Designing an antibody against KhpA

The target is the RNA-binding protein KhpA: MEELLITLVTGLVEDKAAVQVQKDEPNEEGVTVYHIHVAADDMGRVIGKQGRIAKAIRTVMRAAAVRVGEKIQVDID

The starting antibody Fv, with heavy and light chains each numbered sequentially: VH: QVQLVQSGAELKKPGASVKLSCKASGYTFTTYAISWVKQATGQGLEWIGEIRPSSGDTYYNEKFKGRATLTADKSTSTAYMELRSLRSEDSAVYFCARVSYSLGLLIWGTGTTVTVSS VL: DIQMTQSPSSLSASVGDRVTITCKASDHDFFGVAWYQQKPGQAPRLLISGDLERATGVPSRFSGSGTGKDYTLTISSLQPEDFATYYCQQHNLKYVTFGGGTKVEIK

Backbone model:
């Protein structure tokens, strides 16, 4: 899951070294939050206008999560 | 777990200053921006400004520019908001909140009530 | 700065009603629109994140939609615990703007 998220985001950013992923423990609802941090100048590339790119990233991550039986949320910072 | 703990209520006179604190715990303080939000009694939410603890970069609502100062102390994981030249309309609850640019303000502090009276 | 014009400012509704709240941005240059619920004496609670998805733990009767400058929060069947004030919010990296709020009251 983390490697997939890093791969997706690294393909979008200029500062690849600034990309960091943090995985929380599942919350009370069993949802695992994945946090990905990027350089400020890259934030627009990862989120996209009206969140379209971020939504696409979440769609891919949720599809992968279904295969492993995980409930997830993706937080792009 | 992730928490933002805010300082206690303040009673001030017009013309004074106040410095509010917001102590973060349960996450790496420098990885997220902190926003400050004002809410006067019976009123809506008004953004004051935002600080990125990693860089010290700040952004302000023009309405508060010149009166509000946002700072962060990385060693104590604490964000501060100072408001100078207090007026009666500054009486409000002041919230801090952790910023996610993709999700919004998911984690909020409990708020600090500031009362400005003659 | 991007202004968020929220309407209506208040509405009265009965349990079971479908409620629609709108928010219009003055410009396109923002990351998305989030929605918050606030009850008296509490901090706001995130309902709909900026990607128009429900936040964790938010009932399925809440949904967000929108494109361009026009965004909508819908409550498909109003419940007693949904009587609250609702805010939209945009973020464009440098500025946060809230809508004026919509107070949902019992009819």

Every structure and outcome here reflects a prediction model's view of the interface, not a laboratory measurement.

1. What follows from tyrosine in place of both heavy Ser102 (CDR-H3) and light Thr56 (CDR-L2)? The pair is predicted to bind about as well as the template, the best design so far, which stays. Ser102 hydrogen-bonds to target Arg58 and the Ile76 backbone, whereas Tyr102 rests against Ile47, Ala54 and Arg58. Light Tyr56 settles on target Glu29. New packing may offset the lost bonds.

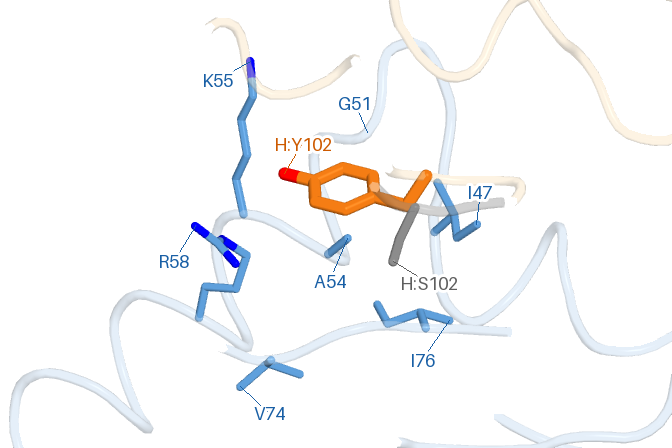
Tyrosine in place of heavy Ser102 near target Ile47, Ala54 and Arg58, with the old side chain gray, the new orange and the target blue. These views use one predicted model apiece and draw its polar contacts as dashes; some don't hold up in repeat predictions, and the text doesn't count them.

2. What about threonine in place of heavy Ser102? It is predicted to be harmless, and serine stays. Threonine still has a hydroxyl, bonds to target Arg58 and adds packing on Ile47, but loses the Ile76 backbone bonds.

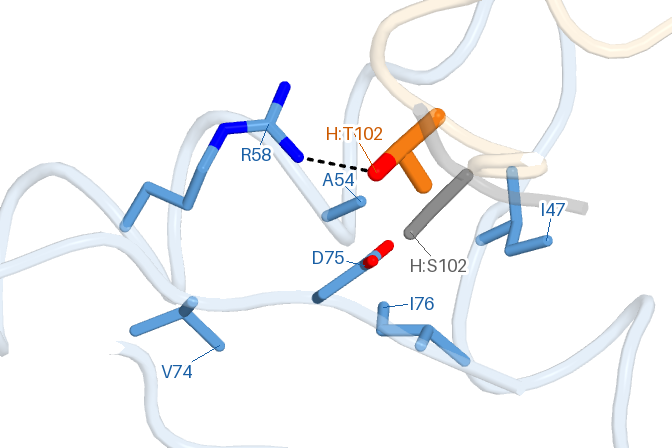
Threonine in place of heavy Ser102, with target Ile47, Arg58 and Ile76.

3. How does asparagine in place of light Leu93 (CDR-L3) fare? Predicted binding is about level, so the template stands. Hydrophobic contact with target Met43 gives way to a hydrogen bond with the Ala40 backbone, apparently an even exchange.

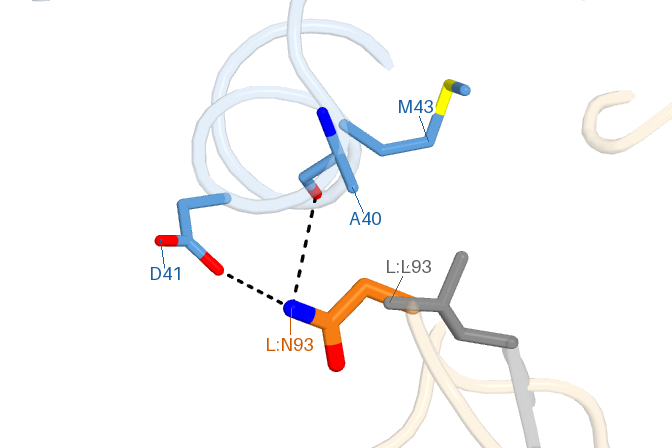
Asparagine in place of light Leu93, with target Ala40 and Met43.

4. What do lysine in place of heavy Ser100 (CDR-H3) and leucine in place of light Phe31 (CDR-L1) do? In silico they roughly match the template and are not kept. Lysine only grazes target Asp75, losing serine's hydrogen bond. Leucine retains phenylalanine's contact with target Ile47 but not Met43 or Gly44. The antibody also shifts, blurring each change's role.

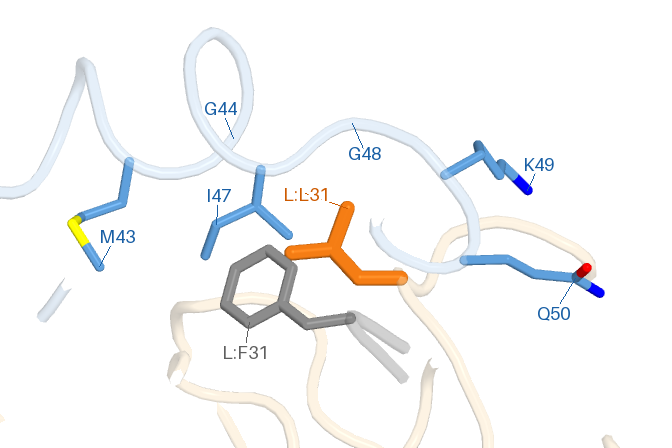
Leucine in place of light Phe31, with target Met43, Gly44 and Ile47.

5. Does aspartate in place of light Glu53 (CDR-L2) matter? The change is predicted to be neutral, and glutamate remains. Both acids form a salt bridge with target Arg62, so the shorter side chain seems sufficient.

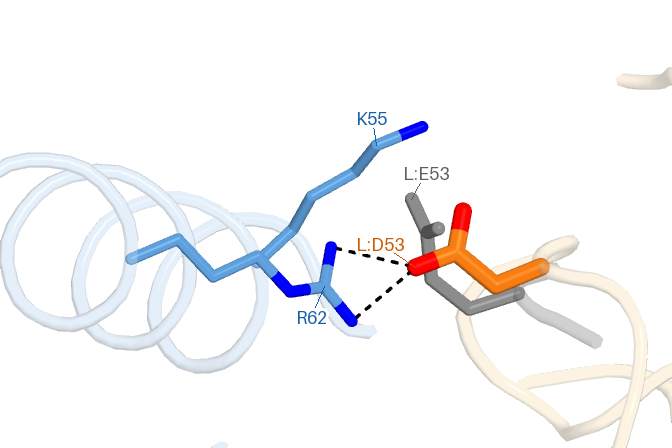
Aspartate in place of light Glu53, with target Lys55 and Arg62.

6. What comes of valine in place of heavy Leu103 (CDR-H3)? It performs about like the template in silico and is set aside. Leucine lies against target Asp75, but the valine variant cannot be placed reliably, leaving its contacts uncertain.

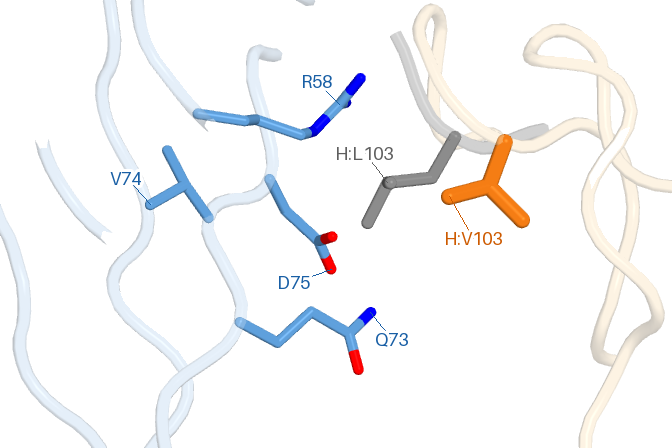
Valine in place of heavy Leu103, with target Arg58 and Asp75.

7. And lysine in place of heavy Leu103? Predicted binding hardly moves, so leucine stays. Lysine makes a salt bridge with target Asp75 but approaches the likewise positive Arg58, and heavy Ser100 loses its Asp75 bond. These effects may cancel.

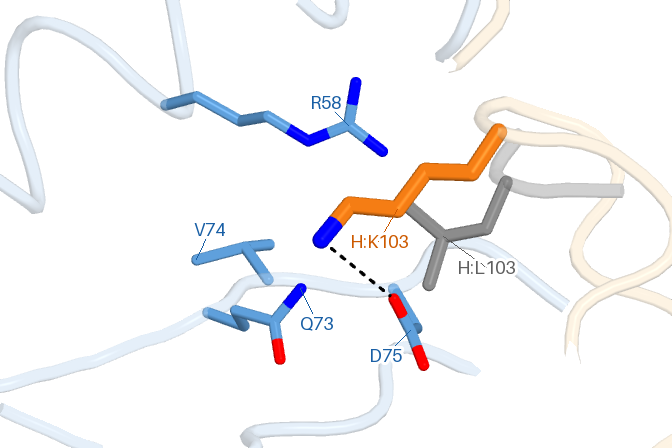
Lysine in place of heavy Leu103, with target Arg58 and Asp75.

8. What happens with aspartate in place of light His28 (CDR-L1)? This design is predicted to bind better and becomes the template. Histidine only brushes target Gln50, while aspartate forms a salt bridge with Lys49 and bonds to Gln50 through its backbone. Negative charge probably suits this lysine-bearing target loop.

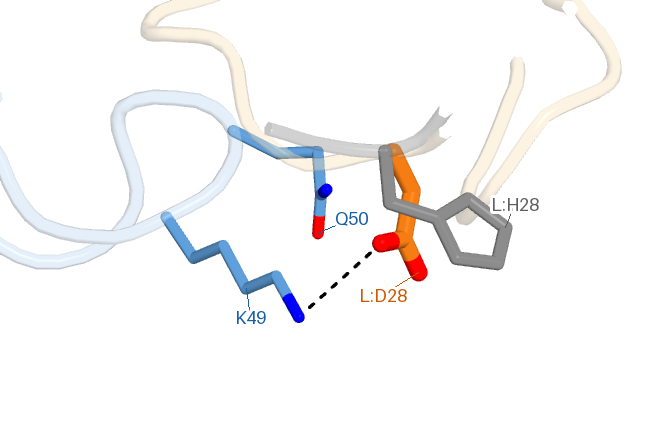
Aspartate in place of light His28, with target Lys49 and Gln50.

9. How do methionine in place of heavy Tyr101 (CDR-H3) and leucine in place of light Phe30 (CDR-L1) compare? Together they are predicted to make little difference, and neither is kept. Methionine packs against target Ile47, where tyrosine touched Met43 and Asp77. Leucine preserves the backbone bond to target Gln50, which needs no aromatic ring.

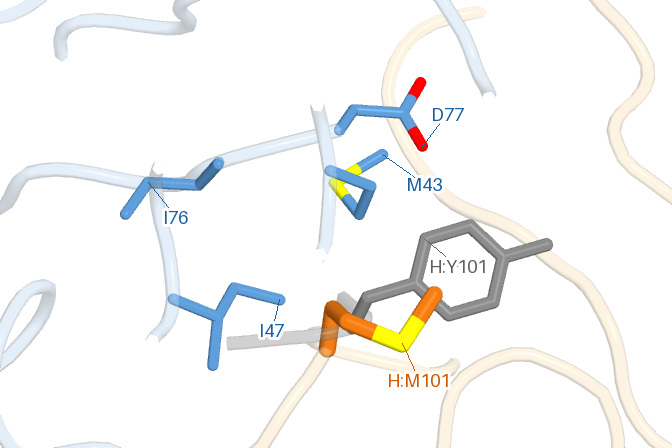
Methionine in place of heavy Tyr101, with target Met43, Ile47 and Asp77.

10. What about aspartate in place of heavy Ser102 with serine in place of light Gly32 (CDR-L1)? Predicted binding is much the same, and the template holds. Aspartate turns the hydrogen bond with target Arg58 into a salt bridge but gives up contact with Ile47. Light Ser32 finds no lasting partner, where glycine skimmed target Gln50.

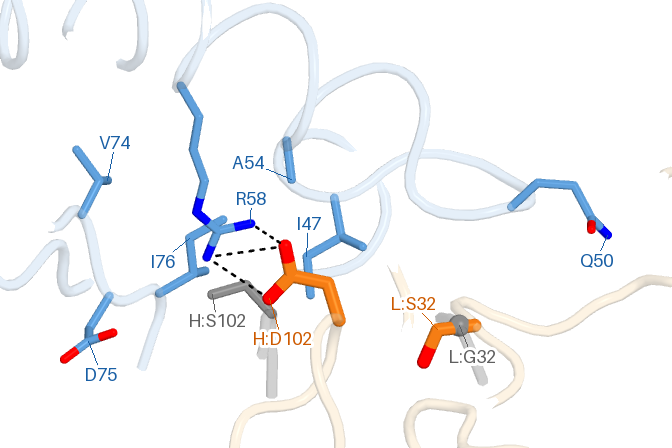
Aspartate in place of heavy Ser102 and serine in place of light Gly32, with target Ile47, Gln50 and Arg58.

11. What results from valine in place of heavy Leu106 (CDR-H3) and arginine in place of light Phe31? The pair is predicted to be harmless but is not adopted. Neither residue at heavy 106 steadily touches the target. Arginine loses contact with target Met43 and Gly44, yet keeps the Ile47 packing and the Gly51 backbone bond, which may suffice here.

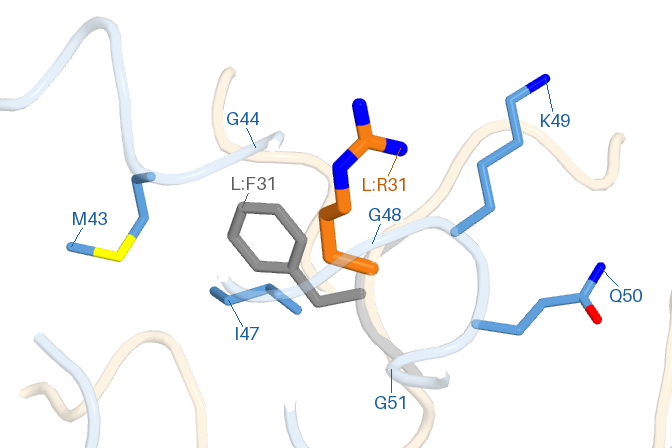
Arginine in place of light Phe31, with target Met43, Gly44, Ile47 and Gly51.

12. How does lysine in place of heavy Tyr101 fare? It is predicted to bind far more tightly and gives the new template. Like tyrosine, lysine packs on target Met43, and its backbone now bonds to Asp77. Heavy Arg52 gains a salt bridge with Asp77, and heavy Ser100 regains its Asp75 bond. Lysine forms no salt bridge itself, so the benefit may come from better seating against this acidic strand.

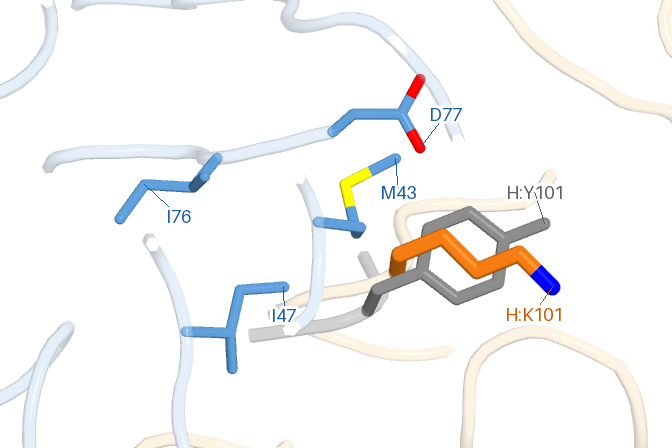
Lysine in place of heavy Tyr101, with target Met43 and Asp77.

13. What does tyrosine in place of light Asp51 (CDR-L2) do? The change is predicted to improve binding and is carried forward. In the template, aspartate touches target Arg58 and hydrogen-bonds to Gln73. Tyrosine spreads across Ala54, Lys55, Arg58 and Val74 and bonds to the Val74 backbone, while light Glu53 gains a salt bridge with Arg58. The ring probably fills space between the target's helix and strand.

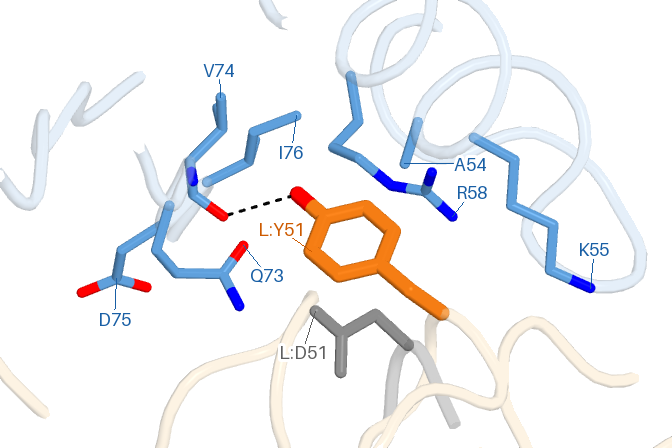
Tyrosine in place of light Asp51, with target Ala54, Lys55, Arg58 and Val74.

14. What follows from serine in place of heavy Thr31 (CDR-H1) and histidine in place of light Phe31? The pair is predicted to bind far worse, so the template stays. Serine keeps threonine's backbone bond to target His37. Histidine holds on to target Ile47, Gly48 and Gly51 but loses Gly44 and Lys49. The smaller, more polar ring may fit poorly, although leucine and arginine also lost Gly44 on earlier templates without an evident penalty.

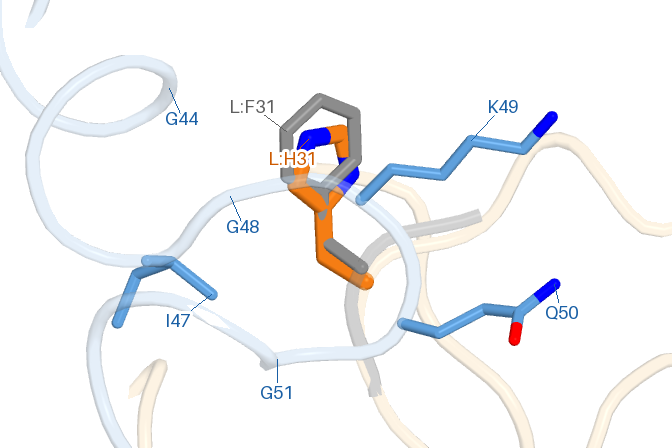
Histidine in place of light Phe31, with target Gly44, Ile47, Gly48 and Lys49.

15. And serine in place of heavy Thr31 with tyrosine in place of light Gly50 (CDR-L2)? This pair outperforms the template in silico, and both changes are kept. Serine again preserves the bond to target His37, and tyrosine, like glycine, only grazes target Lys55. The contacts do not explain the gain, and neither change can claim it alone. Serine's presence here does suggest that histidine caused the drop in step 14.

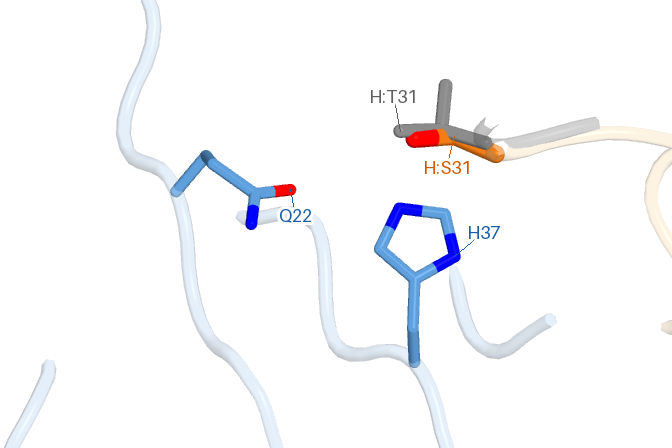
Serine in place of heavy Thr31, with target Gln22 and His37.

The best design carries heavy Ser31 and Lys101 with light Asp28, Tyr50 and Tyr51, and is predicted to bind far better than the start: VH: QVQLVQSGAELKKPGASVKLSCKASGYTFTSYAISWVKQATGQGLEWIGEIRPSSGDTYYNEKFKGRATLTADKSTSTAYMELRSLRSEDSAVYFCARVSKSLGLLIWGTGTTVTVSS VL: DIQMTQSPSSLSASVGDRVTITCKASDDDFFGVAWYQQKPGQAPRLLISYYLERATGVPSRFSGSGTGKDYTLTISSLQPEDFATYYCQQHNLKYVTFGGGTKVEIK

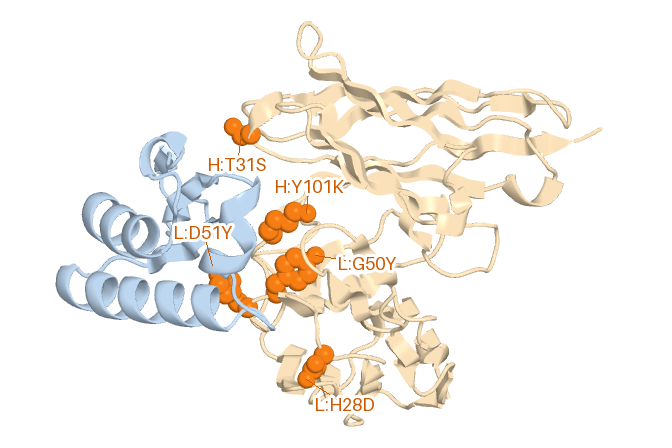
The final complex, with the target pale blue, the antibody pale orange and changed side chains as orange spheres.

What does KhpA want from a binder? Along its Asp75–Asp77 strand, the predictions favor lysine at heavy 101, with hydrogen bonds from heavy Tyr32, Ser100 and Ser102 and a salt bridge from heavy Arg52. At the target's Lys55–Arg62 helix, they favor tyrosine at light 51 for packing and an acid at light 53 for the arginines.

Around target Gly44–Gly51, they favor phenylalanine at light 31 and negative charge near Lys49. Aspartate at light 28 supplies that charge, although neighboring light Asp29 holds the salt bridge in the final model. Heavy Ser31 and light Tyr50 are supported only as a pair.

The predictions argue against histidine at light 31, at least alongside heavy Ser31. They also show no reward for lysine at heavy 103, where reaching target Asp75 brings it close to the like charge of Arg58.